# Shaping a nanobody against elongation factor 1-gamma

The target is the GST C-terminal domain of human elongation factor 1-gamma, a component of the translation elongation machinery. The site is a mostly helical surface with exposed hydrophobic side chains, bordered by a loop and some acidic residues.

Target sequence: TPEAAAQVVQWVSFADSDIVPPASTWVFPTLGIMHHNKQATENAKEEVRRILGLLDAYLKTRTFLVGERVTLADITVVCTLLWLYKQVLEPSFRQAFPNTNRWFLTCINQPQFRAVLGEVKLCEKMAQF

Starting nanobody: EVQLVESGGGLVQAGGSLRLSCAASGFTSRSYHAGWYRQAPGKQRVVVASINAEGTTQYPDSVKGRFTISRDNAKNTVYLQMNSLKPEDTAVYYCAKVSLYLRLEIHWGQGTQVTVSS

All structures and outcomes here come from computed predictions, and none reflects a measured affinity. Numbering runs sequentially along each chain, with no antibody scheme. Target residues are labelled as such, and all others belong to the nanobody.

At the start, H33 in CDR1 and V98, L100 and L104 in CDR3 gather around target F28, and both leucines also reach target W83. Framework Y37 hydrogen-bonds to the backbone of target I33 in the loop. Each mutant is built from and compared with the incumbent, meaning the best design so far.

## CDR1, CDR2 and their surroundings

The first mutant combines H33→F, A53→K and E54→R, and it is predicted to bind better. F33 keeps the histidine's contacts with target F28 and M34 and adds target I33. K53 forms a salt bridge with target D16, where alanine had no stable contact. R54 replaces a loosely engaged glutamate, resting on target P21 and pairing with target E47. Positive charge plausibly suits this acidic edge, though the comparison cannot divide the credit. All three swaps carry forward.

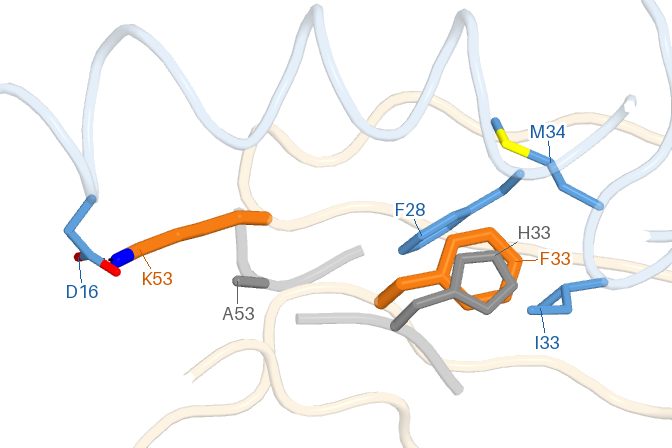
H33→F and A53→K, with old side chains in gray, new ones in orange and target D16, F28, I33 and M34 in blue. Only one of the repeated predictions is pictured each time, with dashes for its possible hydrogen bonds; only those that persist from model to model count as bonds in the text.

With Y59→T, L100→N and L104→M, the design scores level with the incumbent, which stays. T59 loses a faint contact with target H35, N100 leaves target T80, and M104 keeps target F28 and W83. The nanobody shifts, bringing Y32 against target S24 and F28, which may offset the losses.

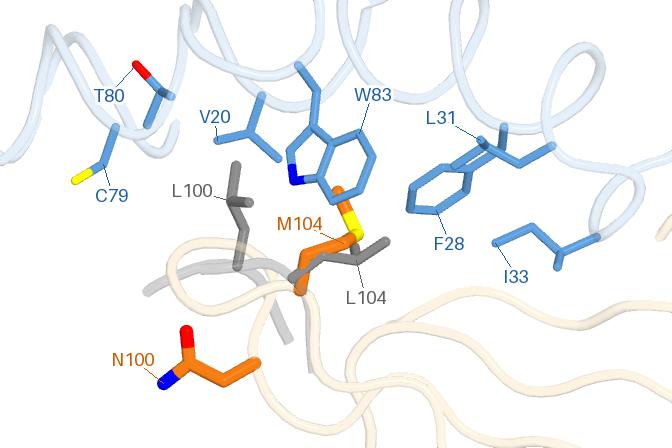
L104→M and L100→N among target residues including F28, T80 and W83.

Y59→Q alone is predicted to leave binding about the same and is not kept. Either side chain only brushes target H35, so there seems to be little at stake.

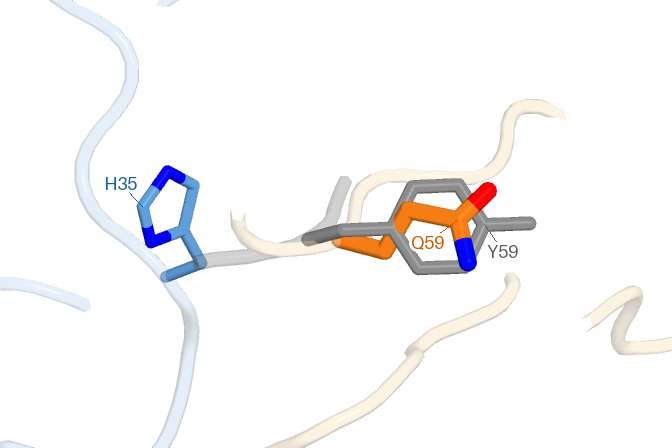
Y59→Q beside target H35.

S50→L is predicted to diminish binding sharply and is dropped. The serine lies just within reach of target M34, while the leucine mutant cannot be placed reliably on the target. A lack of room is a reasonable guess, but there are no dependable new contacts to confirm it.

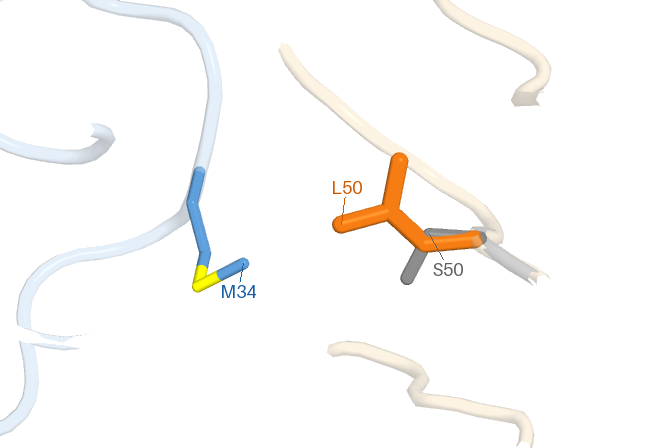
S50→L near target M34, with the old binder laid onto the new pose.

R54→H is about as likely to bind as the incumbent, by the model, and arginine stays. Histidine gives up the salt bridge to target E47 and only grazes target D16 and P21, while Y32 gains contacts with target S24 and F28. That salt bridge therefore looks dispensable.

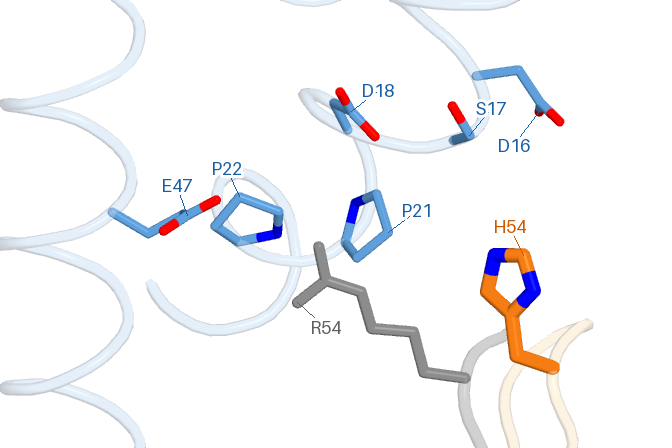
R54→H with nearby target residues including D16, P21 and E47.

## The target loop and the CDR3 patch

Together, Q58→E and V98→I are predicted to boost binding. E58 stays against target M34 and adds a hydrogen bond to target N37, whose amide is a natural partner for a carboxylate. I98, one carbon larger than valine, spans target F28 and I33, where valine reached only the former. L100 also settles onto target F28 and W83, although I106 leaves target I33. Either swap could be responsible, and both enter the incumbent.

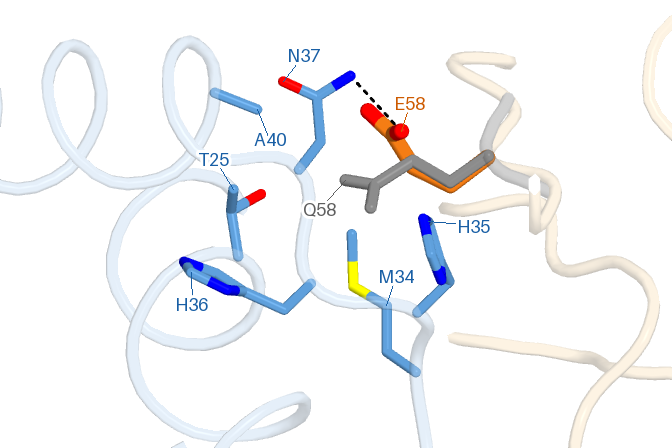
Q58→E beside target residues including M34, H35 and N37.

Y101→M with L102→V scores about the same and is set aside. Both new residues make backbone hydrogen bonds to target W83, and position 102 trades target C79 for target L117. Meanwhile L104 loses target F28 and W83, so the gains and losses may cancel.

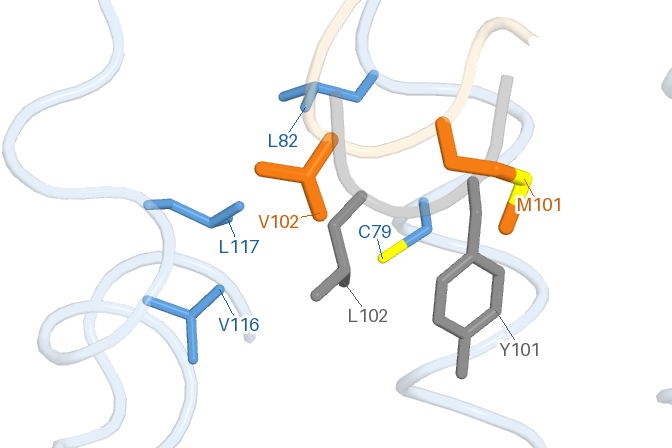
L102→V and Y101→M near target C79, L82, V116 and L117.

The mutant carrying R54→Q, Y101→G and L104→I is predicted to bind about equally well, leaving the incumbent in place. Q54 still lies on target P21 but lacks arginine's bonds to target S17 and E47. G101 gains a backbone hydrogen bond to target W83, and I104 covers target F28 and W83 as leucine did.

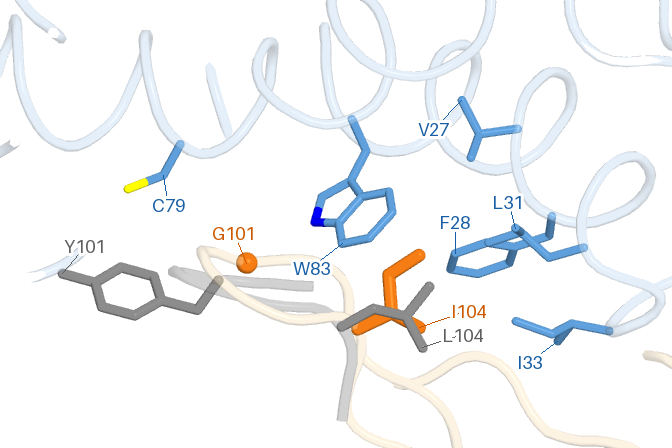
L104→I and Y101→G with target residues including F28, C79 and W83.

On its own, L104→I makes no clear difference to predicted binding and is not kept. Isoleucine retains target F28 and W83 and adds target L31 and I33. Touching more residues does not necessarily improve a design.

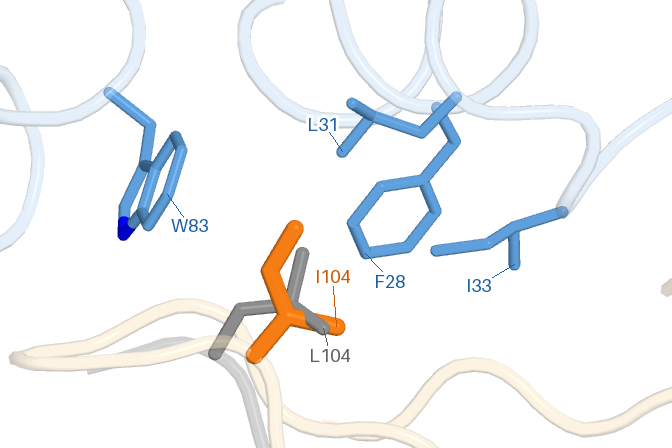
L104→I against target F28, L31, I33 and W83.

Combining F33→Y, R54→Q and R103→Y scores far below the incumbent, and none is kept. Y33 holds target F28 and M34 and hydrogen-bonds to target S24. Q54 loses the bonds to target S17 and E47, position 103 remains peripheral, and V47 and E58 both come off target M34. Since Q54 was tolerated in another combination, a hydroxyl pushed into the hydrophobic center is a suspect, but its effect is not isolated.

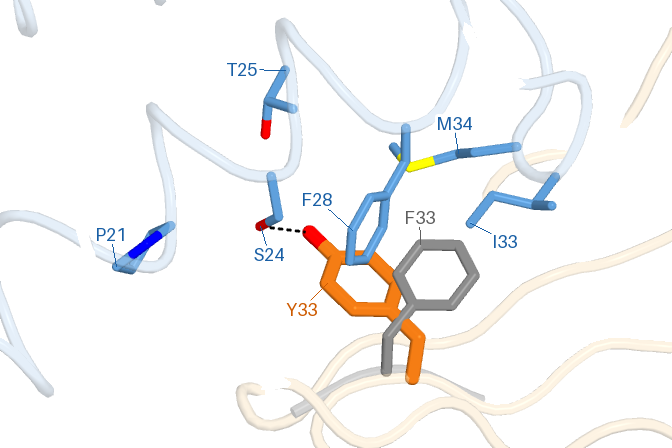
F33→Y among target residues including S24, F28 and M34.

## CDR2 along the target loop

E58→N with Y101→G is no more or less likely to bind, by the model, so the incumbent stands. N58 stays on target M34 and hydrogen-bonds to the backbone of target H35 instead of to target N37. G101, like the tyrosine, only skims target C79. One polar link to the loop may substitute for another.

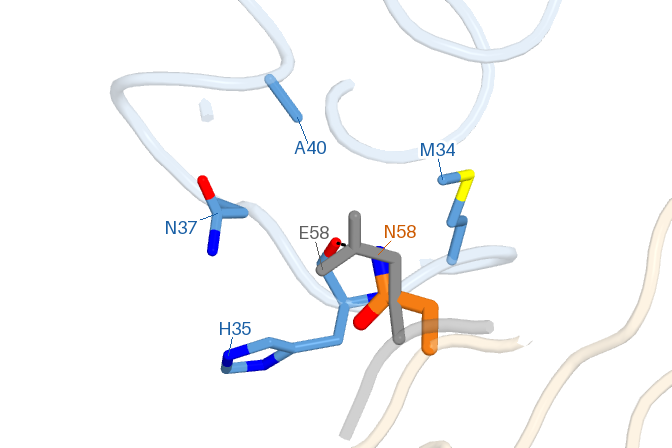
E58→N near target M34, H35, N37 and A40.

When E58→N comes with L102→P and L104→I, the prediction is that it probably binds worse, and the mutant is dropped. N58 again bonds to the backbone of target H35, and I104 keeps leucine's contacts. P102 loses target C79, L100 leaves target W83, and K53 loses its salt bridge to target D16. The other swaps were tolerated earlier, so proline may be constraining CDR3 unfavorably, though it is not tested alone.

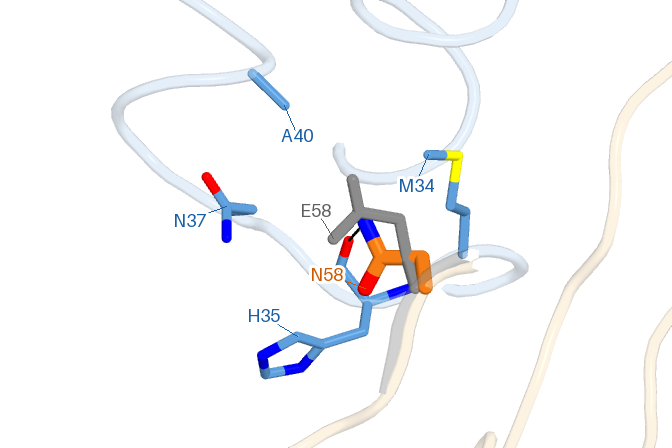
E58→N in this combination, with target M34, H35, N37 and A40.

E58→Y alone is predicted to bind much worse and is rejected. Tyrosine lies against target H35 but abandons target M34 and N37. The nanobody shifts, and V47 loses target M34 and H35. A bulky ring apparently fits poorly where smaller polar side chains sit comfortably.

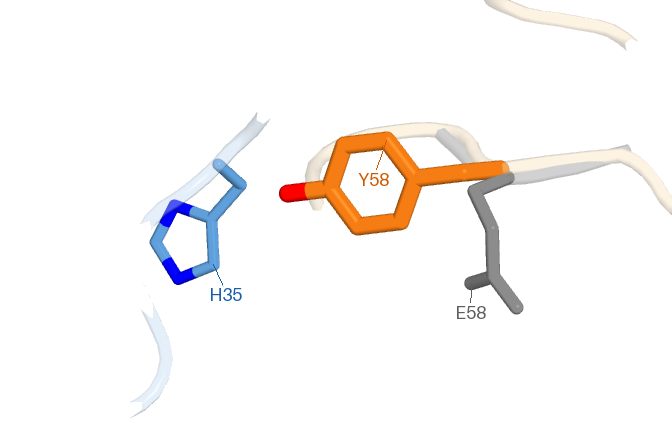
E58→Y beside target H35, with the old binder laid onto the new pose.

## CDR1 and CDR3 around the hydrophobic center

S29→L scores above the incumbent and carries forward. Neither residue makes a lasting contact with the target. Elsewhere, I106 regains target I33 and Y32 loses target D16 and V20. These contacts do not explain the gain, although an effect on the shape of CDR1 is possible.

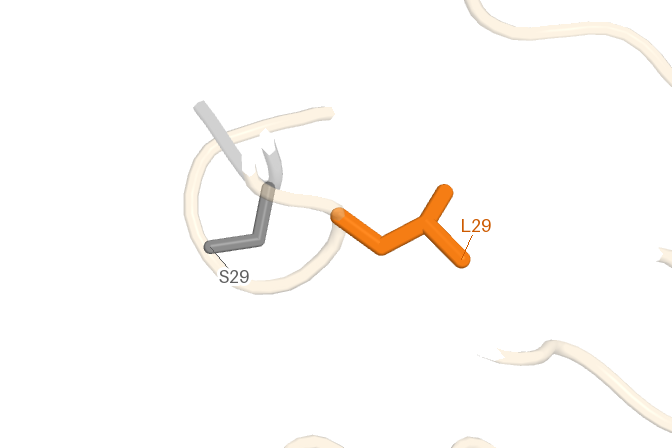
S29→L, with no target residue close enough to draw.

Repeated on this background, L104→I scores about even, and leucine stays. Isoleucine exchanges target I33 for target L31 while holding target F28 and W83. Either isomer seems able to cover those aromatic rings.

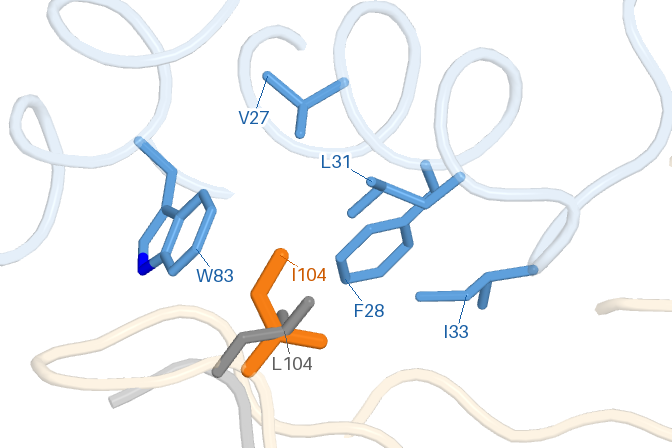
L104→I near target V27, F28, L31, I33 and W83.

The reversion F33→H is predicted to diminish binding, so phenylalanine remains. Histidine keeps target F28 and M34 but loses target I33, and V47 leaves target H35. This isolates one swap from the first mutant and shows that F33 contributes, probably because a larger nonpolar ring better matches these hydrophobic neighbors.

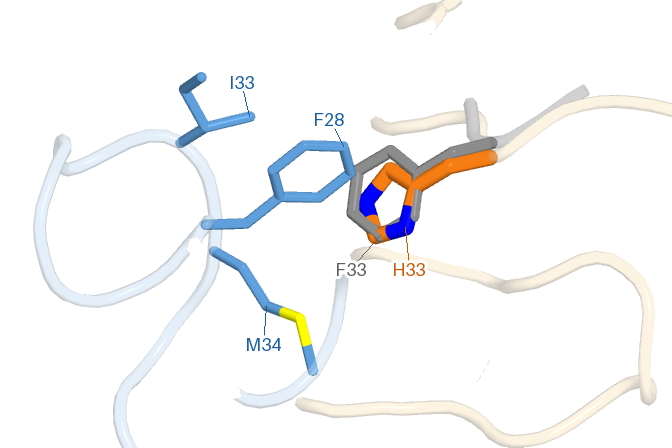
F33→H against target F28, I33 and M34.

Y101→G alone is slightly more likely to bind, by the model, and joins the incumbent. Tyrosine only brushes target D16, C79 and T80, whereas glycine makes a backbone hydrogen bond to target W83. Extra flexibility may help the loop settle. However, earlier combinations formed that bond without a net gain, so any benefit seems small and dependent on context.

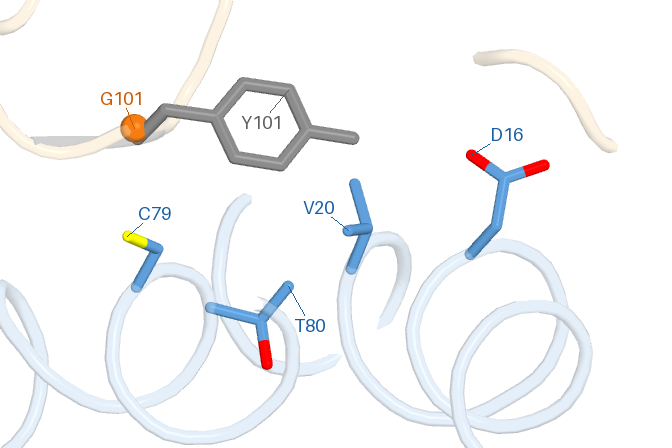
Y101→G near target D16, V20, C79 and T80.

## CDR2 and CDR3 across the helices

R54→Y with I98→M is predicted to bind far worse and is discarded. Y54 keeps target S17 and P21 but cannot form the salt bridge to target E47. M98 still touches target F28 and I33, yet F33, Y37 and V47 all lose their packing against target I33. Because losing the salt bridge was tolerated before, disturbed loop packing is the likelier explanation, though neither swap can be blamed individually.

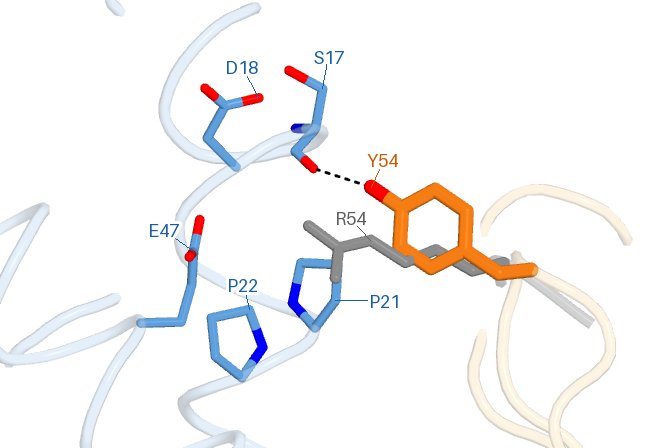
R54→Y with target S17, D18, P21, P22 and E47.

The mutant with S99→T, L100→T and R103→G scores below the incumbent and is not kept. Positions 99 and 103 have little or no target contact before or after. L100 spans target A23, S24, F28 and W83, whereas threonine reaches only target F28, and K53 and R54 also lose some contacts. Reduced hydrophobic coverage could explain the drop, as could a change in the shape of CDR3.

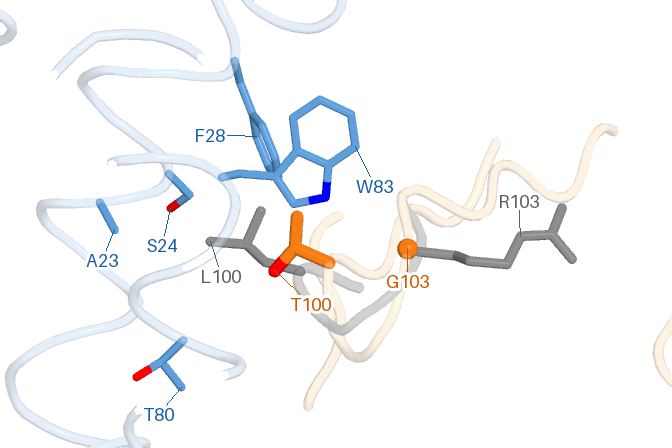
L100→T and R103→G near target A23, S24, F28, T80 and W83.

## The whole interface

The best design carries S29→L, H33→F, A53→K, E54→R, Q58→E, V98→I and Y101→G. It is predicted to bind far better than the starting nanobody, and its interface is modelled with confidence.

Final sequence: EVQLVESGGGLVQAGGSLRLSCAASGFTLRSYFAGWYRQAPGKQRVVVASINKRGTTEYPDSVKGRFTISRDNAKNTVYLQMNSLKPEDTAVYYCAKISLGLRLEIHWGQGTQVTVSS

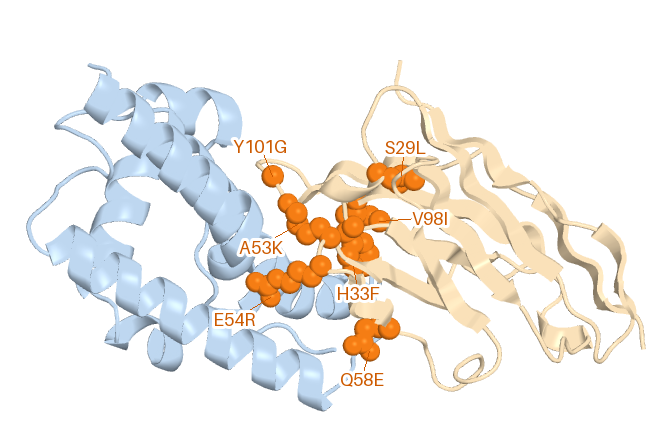
The final complex, with the target in pale blue, the binder in pale orange and side chains that differ from the start as orange spheres.

The predictions favor hydrophobic coverage of target F28, I33, M34 and W83, supplied by F33, I98, L100 and L104 with support from framework Y37 and V47. Phenylalanine is preferred to histidine at 33, while position 104 accepts leucine or isoleucine. Leucine at 29 helps without steady target contact, and glycine at 101 adds a little.

Around that center, the favored design places K53 against target D16 and a modestly sized polar residue at 58, where it can hydrogen-bond to the target loop. R54 pairs with target E47, although histidine does about as well there.

The clearest things to avoid are leucine at 50 and tyrosine at 58, each predicted to be very damaging alone. Tyrosine at 33 or 54, methionine at 98, threonine at 100 and, less certainly, proline at 102 also deserve caution, though the evidence against them comes only from combined swaps.